# Mutating an antibody Fv against a Methylovulum integrase

Target, an integrase from Methylovulum: MSILADEIRRLAHRYVRKGGKAHRRKQVQKLLLFVAWVETQEPVGHPARLGKRHVIGFWRAHDGLSDKTRYGYWLALCVLWGWLDKPGKPPRPFLRG

Starting Fv, with heavy and light chains each numbered sequentially: VH: EVQLQESGPSLVKPSQTLSLTCSVTGDSEIVPFWNWIRKFPGNKLEYMGYIFVTGFTNYNPSLKSRISITRDTSKNQYYLQLNSVTTEDTATYYCARSGSTGAMDYWGQGTTLTVSS VL: DVLMTQTPLSLPVSLGDQASISCRSSQSLDYEGADIYLEWYLQKPGQSPKLLIYKVSNRASGVPDRFSGSGSGTDFTLKISRVEAEDLGVYYCFQRLMGRYTFGAGTKLELK

All structures and effects described here were predicted by computation, and none was measured in the laboratory.

## Heavy F56L, heavy S100T and light Y31R

In the starting design, heavy Phe56 lay against target Trp37, Gln41 and Ala61. Heavy Ser100 hydrogen-bonded to the backbone of target Met1, and light Tyr31 touched target Glu42 and Pro43. With all three mutated, predicted affinity fell sharply. The mutant could not be placed reliably on the target, and no single mutation could be blamed.

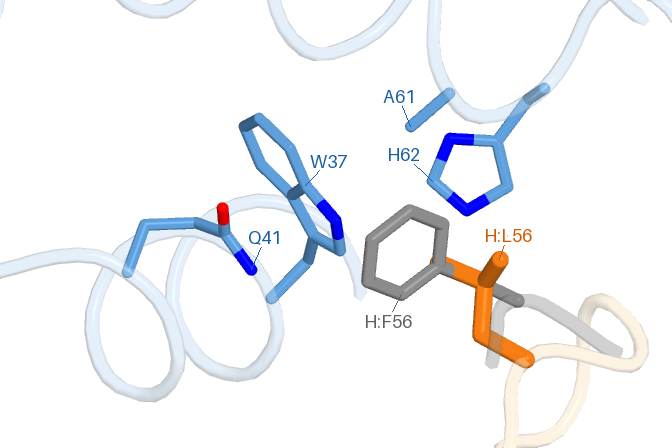
Heavy F56L, with the old side chain gray, the new one orange, and target Trp37, Gln41, Ala61 and His62 blue. These views use one predicted model apiece and draw its polar contacts as dashes; the text goes by what most predictions agree on, which may be fewer bonds.

## Heavy W34R, heavy S100E and light M98R

Heavy Trp34 had no stable target contact, heavy Ser100 bonded to target Met1, and light Met98 grazed target Gln41 and Glu42. The predicted effect was positive, and this mutant became the current lead.

Heavy Glu100 rested against target Met1, light Arg98 brushed target residues 40–43, and heavy Arg34 had no lasting contact. Other contacts shifted: light Asp35, for example, gained a hydrogen bond to the backbone of target Ile3. The benefit may have come from this resettling, but it could not be assigned to one mutation.

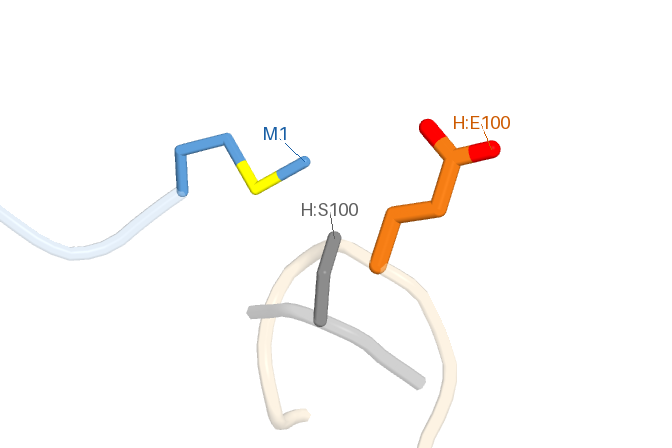
Heavy S100E beside target Met1, with the old binder laid onto the new pose.

## Light G99N

In the current lead, light Gly99 shared a backbone hydrogen bond with target Thr40. Predicted affinity rose with asparagine, and the mutation was kept. Light Asn99 preserved the bond and also nestled against Thr40, probably filling space that glycine, with no side chain, had left empty.

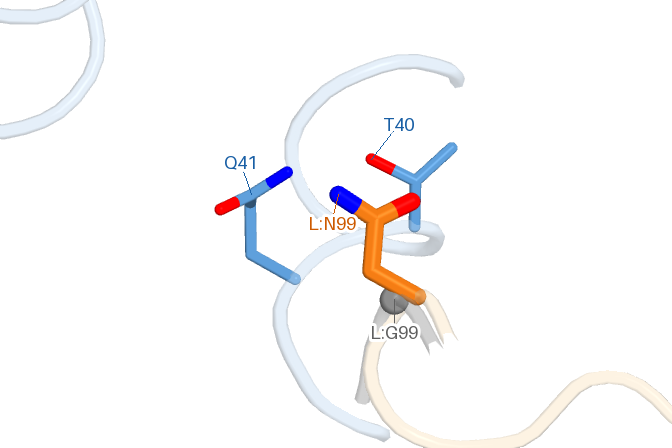
Light G99N with target Thr40 and Gln41.

## Heavy I30T, heavy F33M and light N99G

Heavy Ile30 touched target Gln29, heavy Phe33 covered target Ala36 and Thr40, and light Asn99 held that same threonine. The predicted effect was strongly negative. Heavy Thr30 made no stable contact, heavy Met33 reached only target Thr40, and light Gly99 bonded to target Gln41 instead. Undoing the asparagine likely contributed, though the three mutations were not separated.

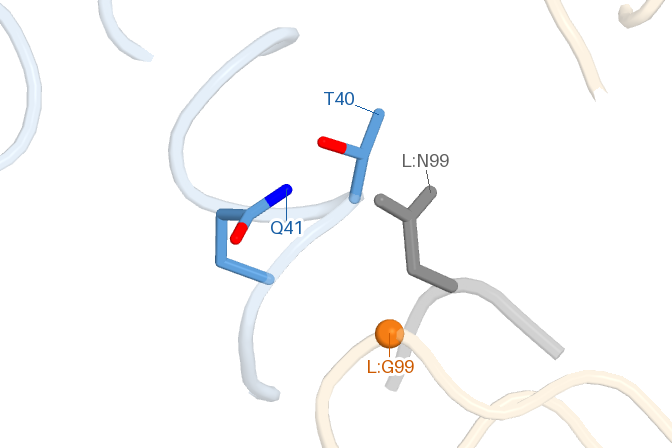
Light N99G with target Thr40 and Gln41.

## Light E32K

Light Glu32 formed a salt bridge with target Arg49. Reversing its charge left predicted affinity essentially unchanged, and glutamate stayed. The lysine lay along Arg49 despite their like charges. The bridge was probably worth little, as is common where water screens surface charges.

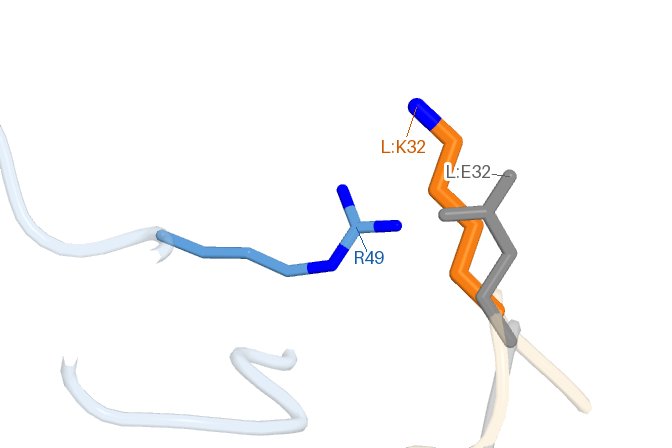
Light E32K beside target Arg49.

## Heavy Y50A

Heavy Tyr50 leaned on target Thr40 and hydrogen-bonded to it. Trimming it to alanine made predicted affinity fall steeply. Alanine had no consistent target contact, and heavy Pro32 and Phe33 lost target Leu33 and Ala36, respectively. The tyrosine seemed both to grip the target helix and to steady its neighbours.

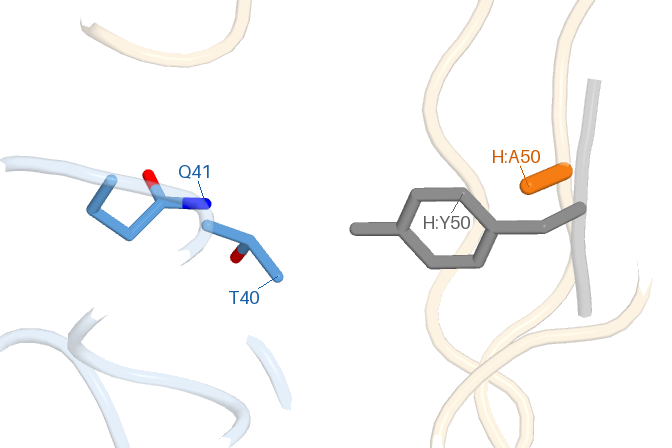
Heavy Y50A with target Thr40 and Gln41.

## Heavy F33Y, heavy F52W and light N99Q

Heavy Phe33 touched target Ala36 and Thr40, heavy Phe52 covered target Leu33, Ala36 and Trp37, and light Asn99 held target Thr40. Enlarging all three had a large negative predicted effect, and no trustworthy complex emerged. Crowding against the helix was a plausible cause, but there were no contacts to confirm it.

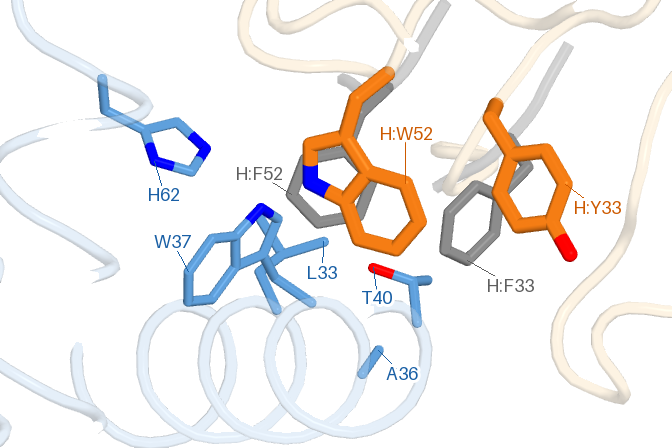
Heavy F52W and F33Y with target Leu33, Ala36, Trp37, Thr40 and His62.

## Light R98Y

Light Arg98 sat against target Pro43 in the current lead. With tyrosine there, predicted affinity fell. The ring retained Pro43 and added target Glu42, so the contacts did not explain the loss. Perhaps a positive charge was better suited to the neighbourhood of that glutamate.

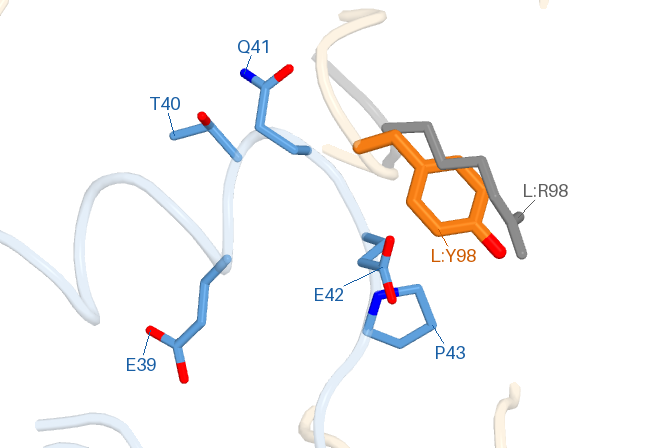
Light R98Y with target residues Glu39 through Pro43.

## Light A34D

Light Ala34 was tucked against target Pro43 and Val44. The predicted effect of aspartate was severely negative, and the mutant had no dependable position on the target. A larger, charged group would probably have had to shed its water against these nonpolar side chains, with no partner to compensate.

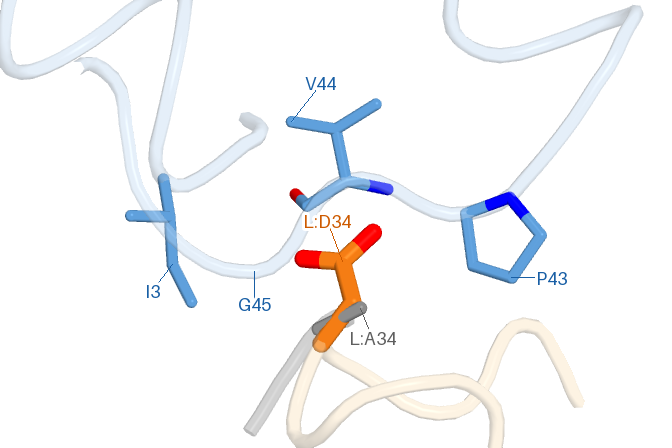
Light A34D laid onto the earlier design's pose, with target Ile3, Pro43, Val44 and Gly45.

## Heavy E100I, light E32L and light L97Y

Heavy Glu100 by now formed a salt bridge with target Arg9, light Glu32 paired with target Arg49, and light Leu97 touched target Pro43. The predicted effect was roughly neutral, so the current lead stood. Heavy Ile100 met target Met1 and Leu32, while both light replacements touched their predecessors' partners. New nonpolar contact may have offset the two lost bridges.

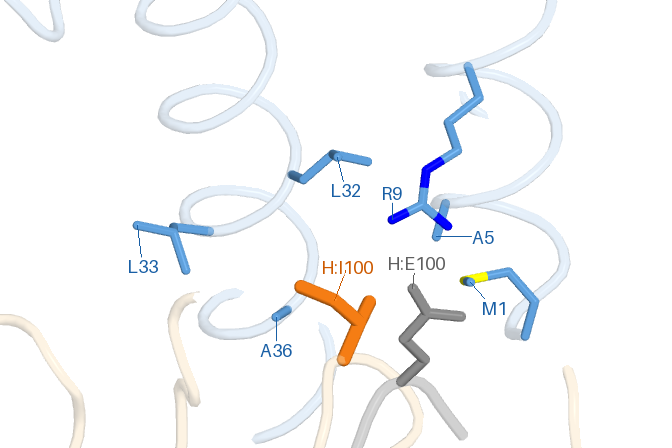
Heavy E100I with target Met1, Ala5, Arg9, Leu32, Leu33 and Ala36.

## Light Y31F

Light Tyr31 rested on target Pro43. Without its hydroxyl, predicted affinity held about level, and the mutation was not adopted. Phenylalanine made the same contact, suggesting that the ring did the work.

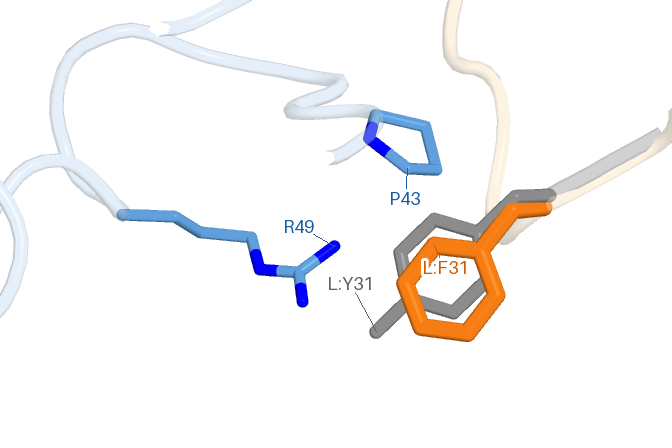
Light Y31F with target Pro43 and Arg49.

## Light Y31N

The same tyrosine on target Pro43 was next changed to asparagine. Predicted affinity fell. Light Asn31 still touched the proline, but light Leu97 no longer did. The light Glu32 salt bridge and the bond from heavy Tyr50 to target Thr40 also disappeared. Aromatic faces stack well on proline, and a small amide was probably a poor substitute.

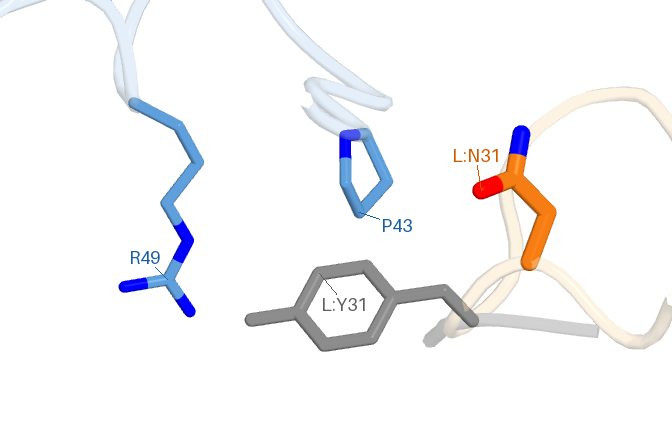
Light Y31N with target Pro43 and Arg49.

## Heavy F52Y

Heavy Phe52 occupied the nonpolar patch formed by target Leu33, Ala36 and Trp37. One added hydroxyl brought a large fall in predicted affinity. The tyrosine hydrogen-bonded to the backbone of Leu33 and Trp37 but stayed closely packed only with Trp37, and heavy Glu100 lost its salt bridge. Accommodating the hydroxyl likely displaced the ring, costing more than the new bonds returned.

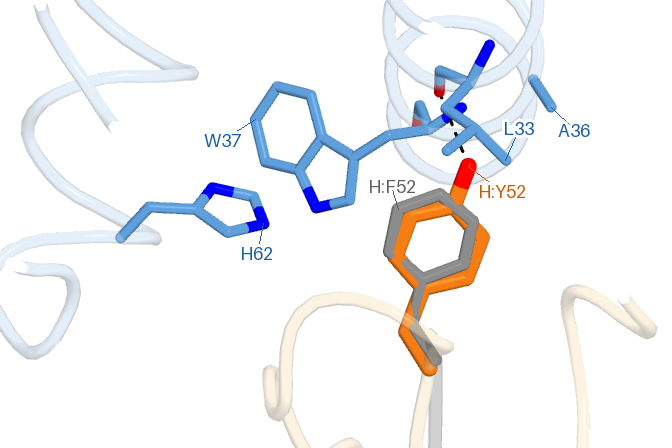
Heavy F52Y with target Leu33, Ala36, Trp37 and His62.

## Heavy Y50I

Isoleucine replaced heavy Tyr50, the hydrogen-bonding partner of target Thr40. The predicted effect was strongly negative. Heavy Ile50 touched target Met1 instead, and contacts with target Leu33, Thr40 and Pro43 were lost elsewhere, suggesting a shifted Fv. Together with the alanine mutant, this pointed to a need for tyrosine's reach, its hydroxyl or both.

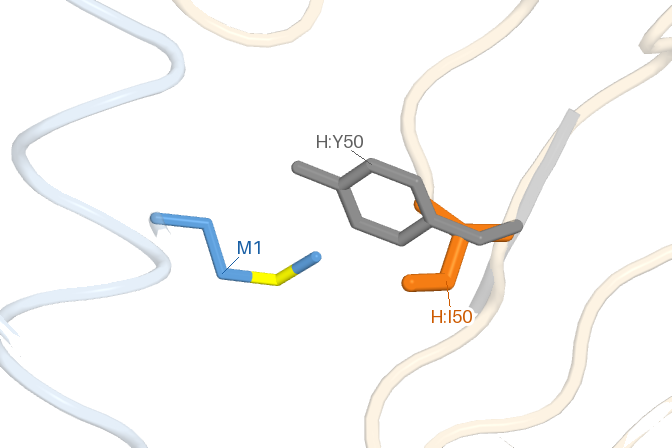
Heavy Y50I beside target Met1, with the old binder laid onto the new pose.

## Heavy P32T

Heavy Pro32 touched target Leu33. When it became threonine, predicted affinity rose, giving a new current lead. Heavy Thr32 had no stable target contact, and heavy Phe33 lost target Ala36. However, heavy Ile30 gained target Leu33, and heavy Val31 gained target Leu32 and Ala36. Removing proline's backbone constraint may have let the loop lay these nonpolar neighbours on the helix.

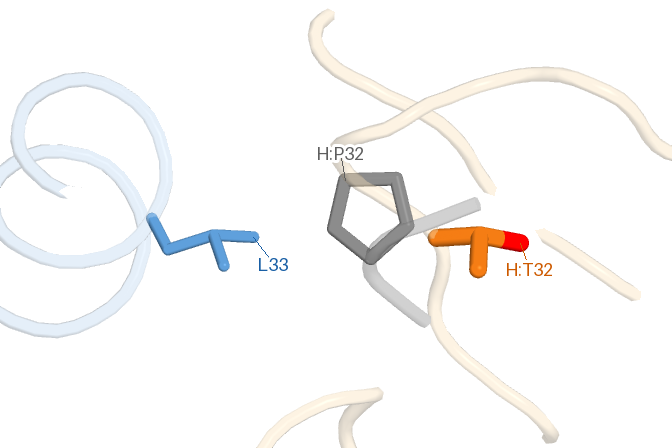
Heavy P32T beside target Leu33.

## Heavy F56L

Heavy Phe56, mutated alone this time, spanned target Trp37, Ala61 and His62. Predicted affinity fell far below that of the current lead. Leucine kept Ala61 and His62 but lost Trp37, as did heavy Phe52. The broad ring was probably needed to hold both positions against the tryptophan.

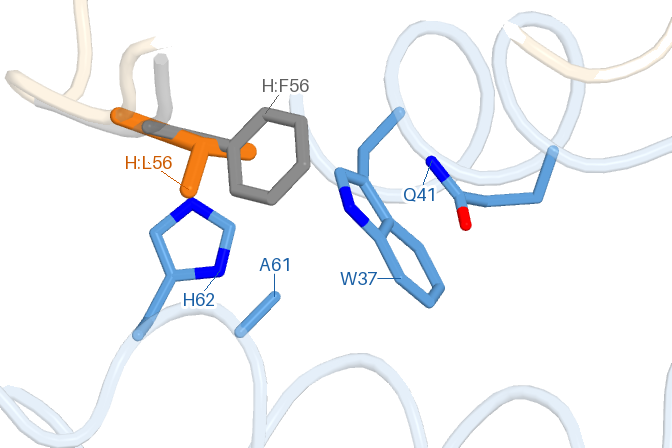
Heavy F56L with target Trp37, Gln41, Ala61 and His62.

## Light N99P

Light Asn99 fitted against target Thr40 and shared a backbone hydrogen bond with it. Proline had a large negative predicted effect and made no lasting target contact. It lacks a backbone NH and restricts loop shape, either of which could have broken the bond.

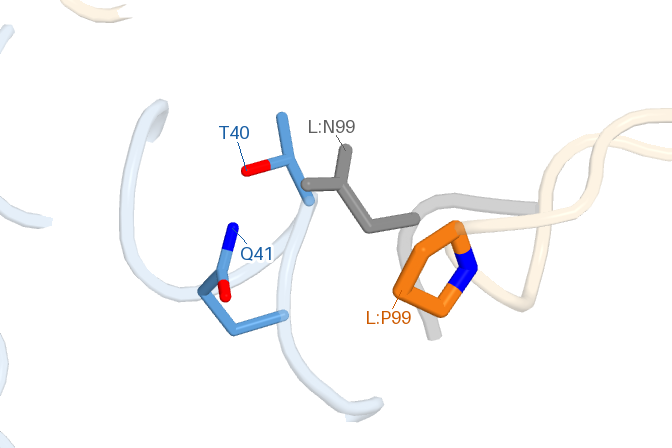
Light N99P with target Thr40 and Gln41.

## The final design and what the target wants

The best design carried heavy P32T, W34R and S100E with light M98R and G99N, and its predicted affinity was far above the starting design's.

Final sequence: VH: EVQLQESGPSLVKPSQTLSLTCSVTGDSEIVTFRNWIRKFPGNKLEYMGYIFVTGFTNYNPSLKSRISITRDTSKNQYYLQLNSVTTEDTATYYCARSGETGAMDYWGQGTTLTVSS VL: DVLMTQTPLSLPVSLGDQASISCRSSQSLDYEGADIYLEWYLQKPGQSPKLLIYKVSNRASGVPDRFSGSGSGTDFTLKISRVEAEDLGVYYCFQRLRNRYTFGAGTKLELK

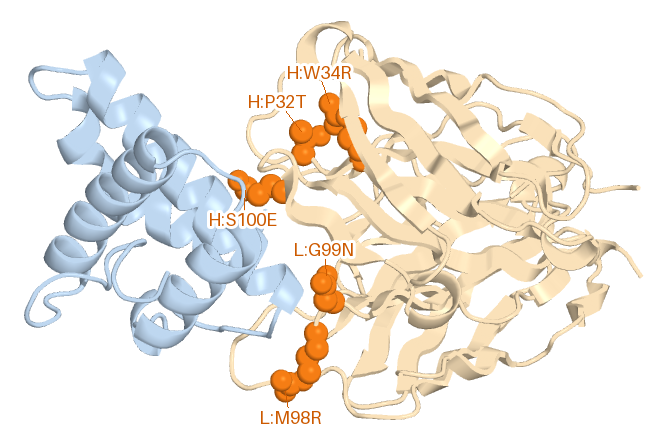
The final complex, with the target pale blue, the binder pale orange and the side chains that differ from the start as orange spheres.

Along the target helix from Leu33 to Thr40, the predictions favored heavy-chain aromatics: phenylalanines at 52 and 56 around target Trp37, and tyrosine at 50 bonded to target Thr40. They also favored asparagine at light 99, with its backbone bond to Thr40, and threonine over proline at heavy 32.

Around target Pro43, they favored an aromatic ring at light 31, a small nonpolar residue at light 34, and arginine over tyrosine at light 98. The salt bridges from light 32 and, less certainly, heavy 100 appeared replaceable.

The changes to avoid, by these predictions, were a hydroxyl on heavy Phe52, smaller aliphatic residues at heavy 50 or 56, an acid at light 34 and proline at light 99.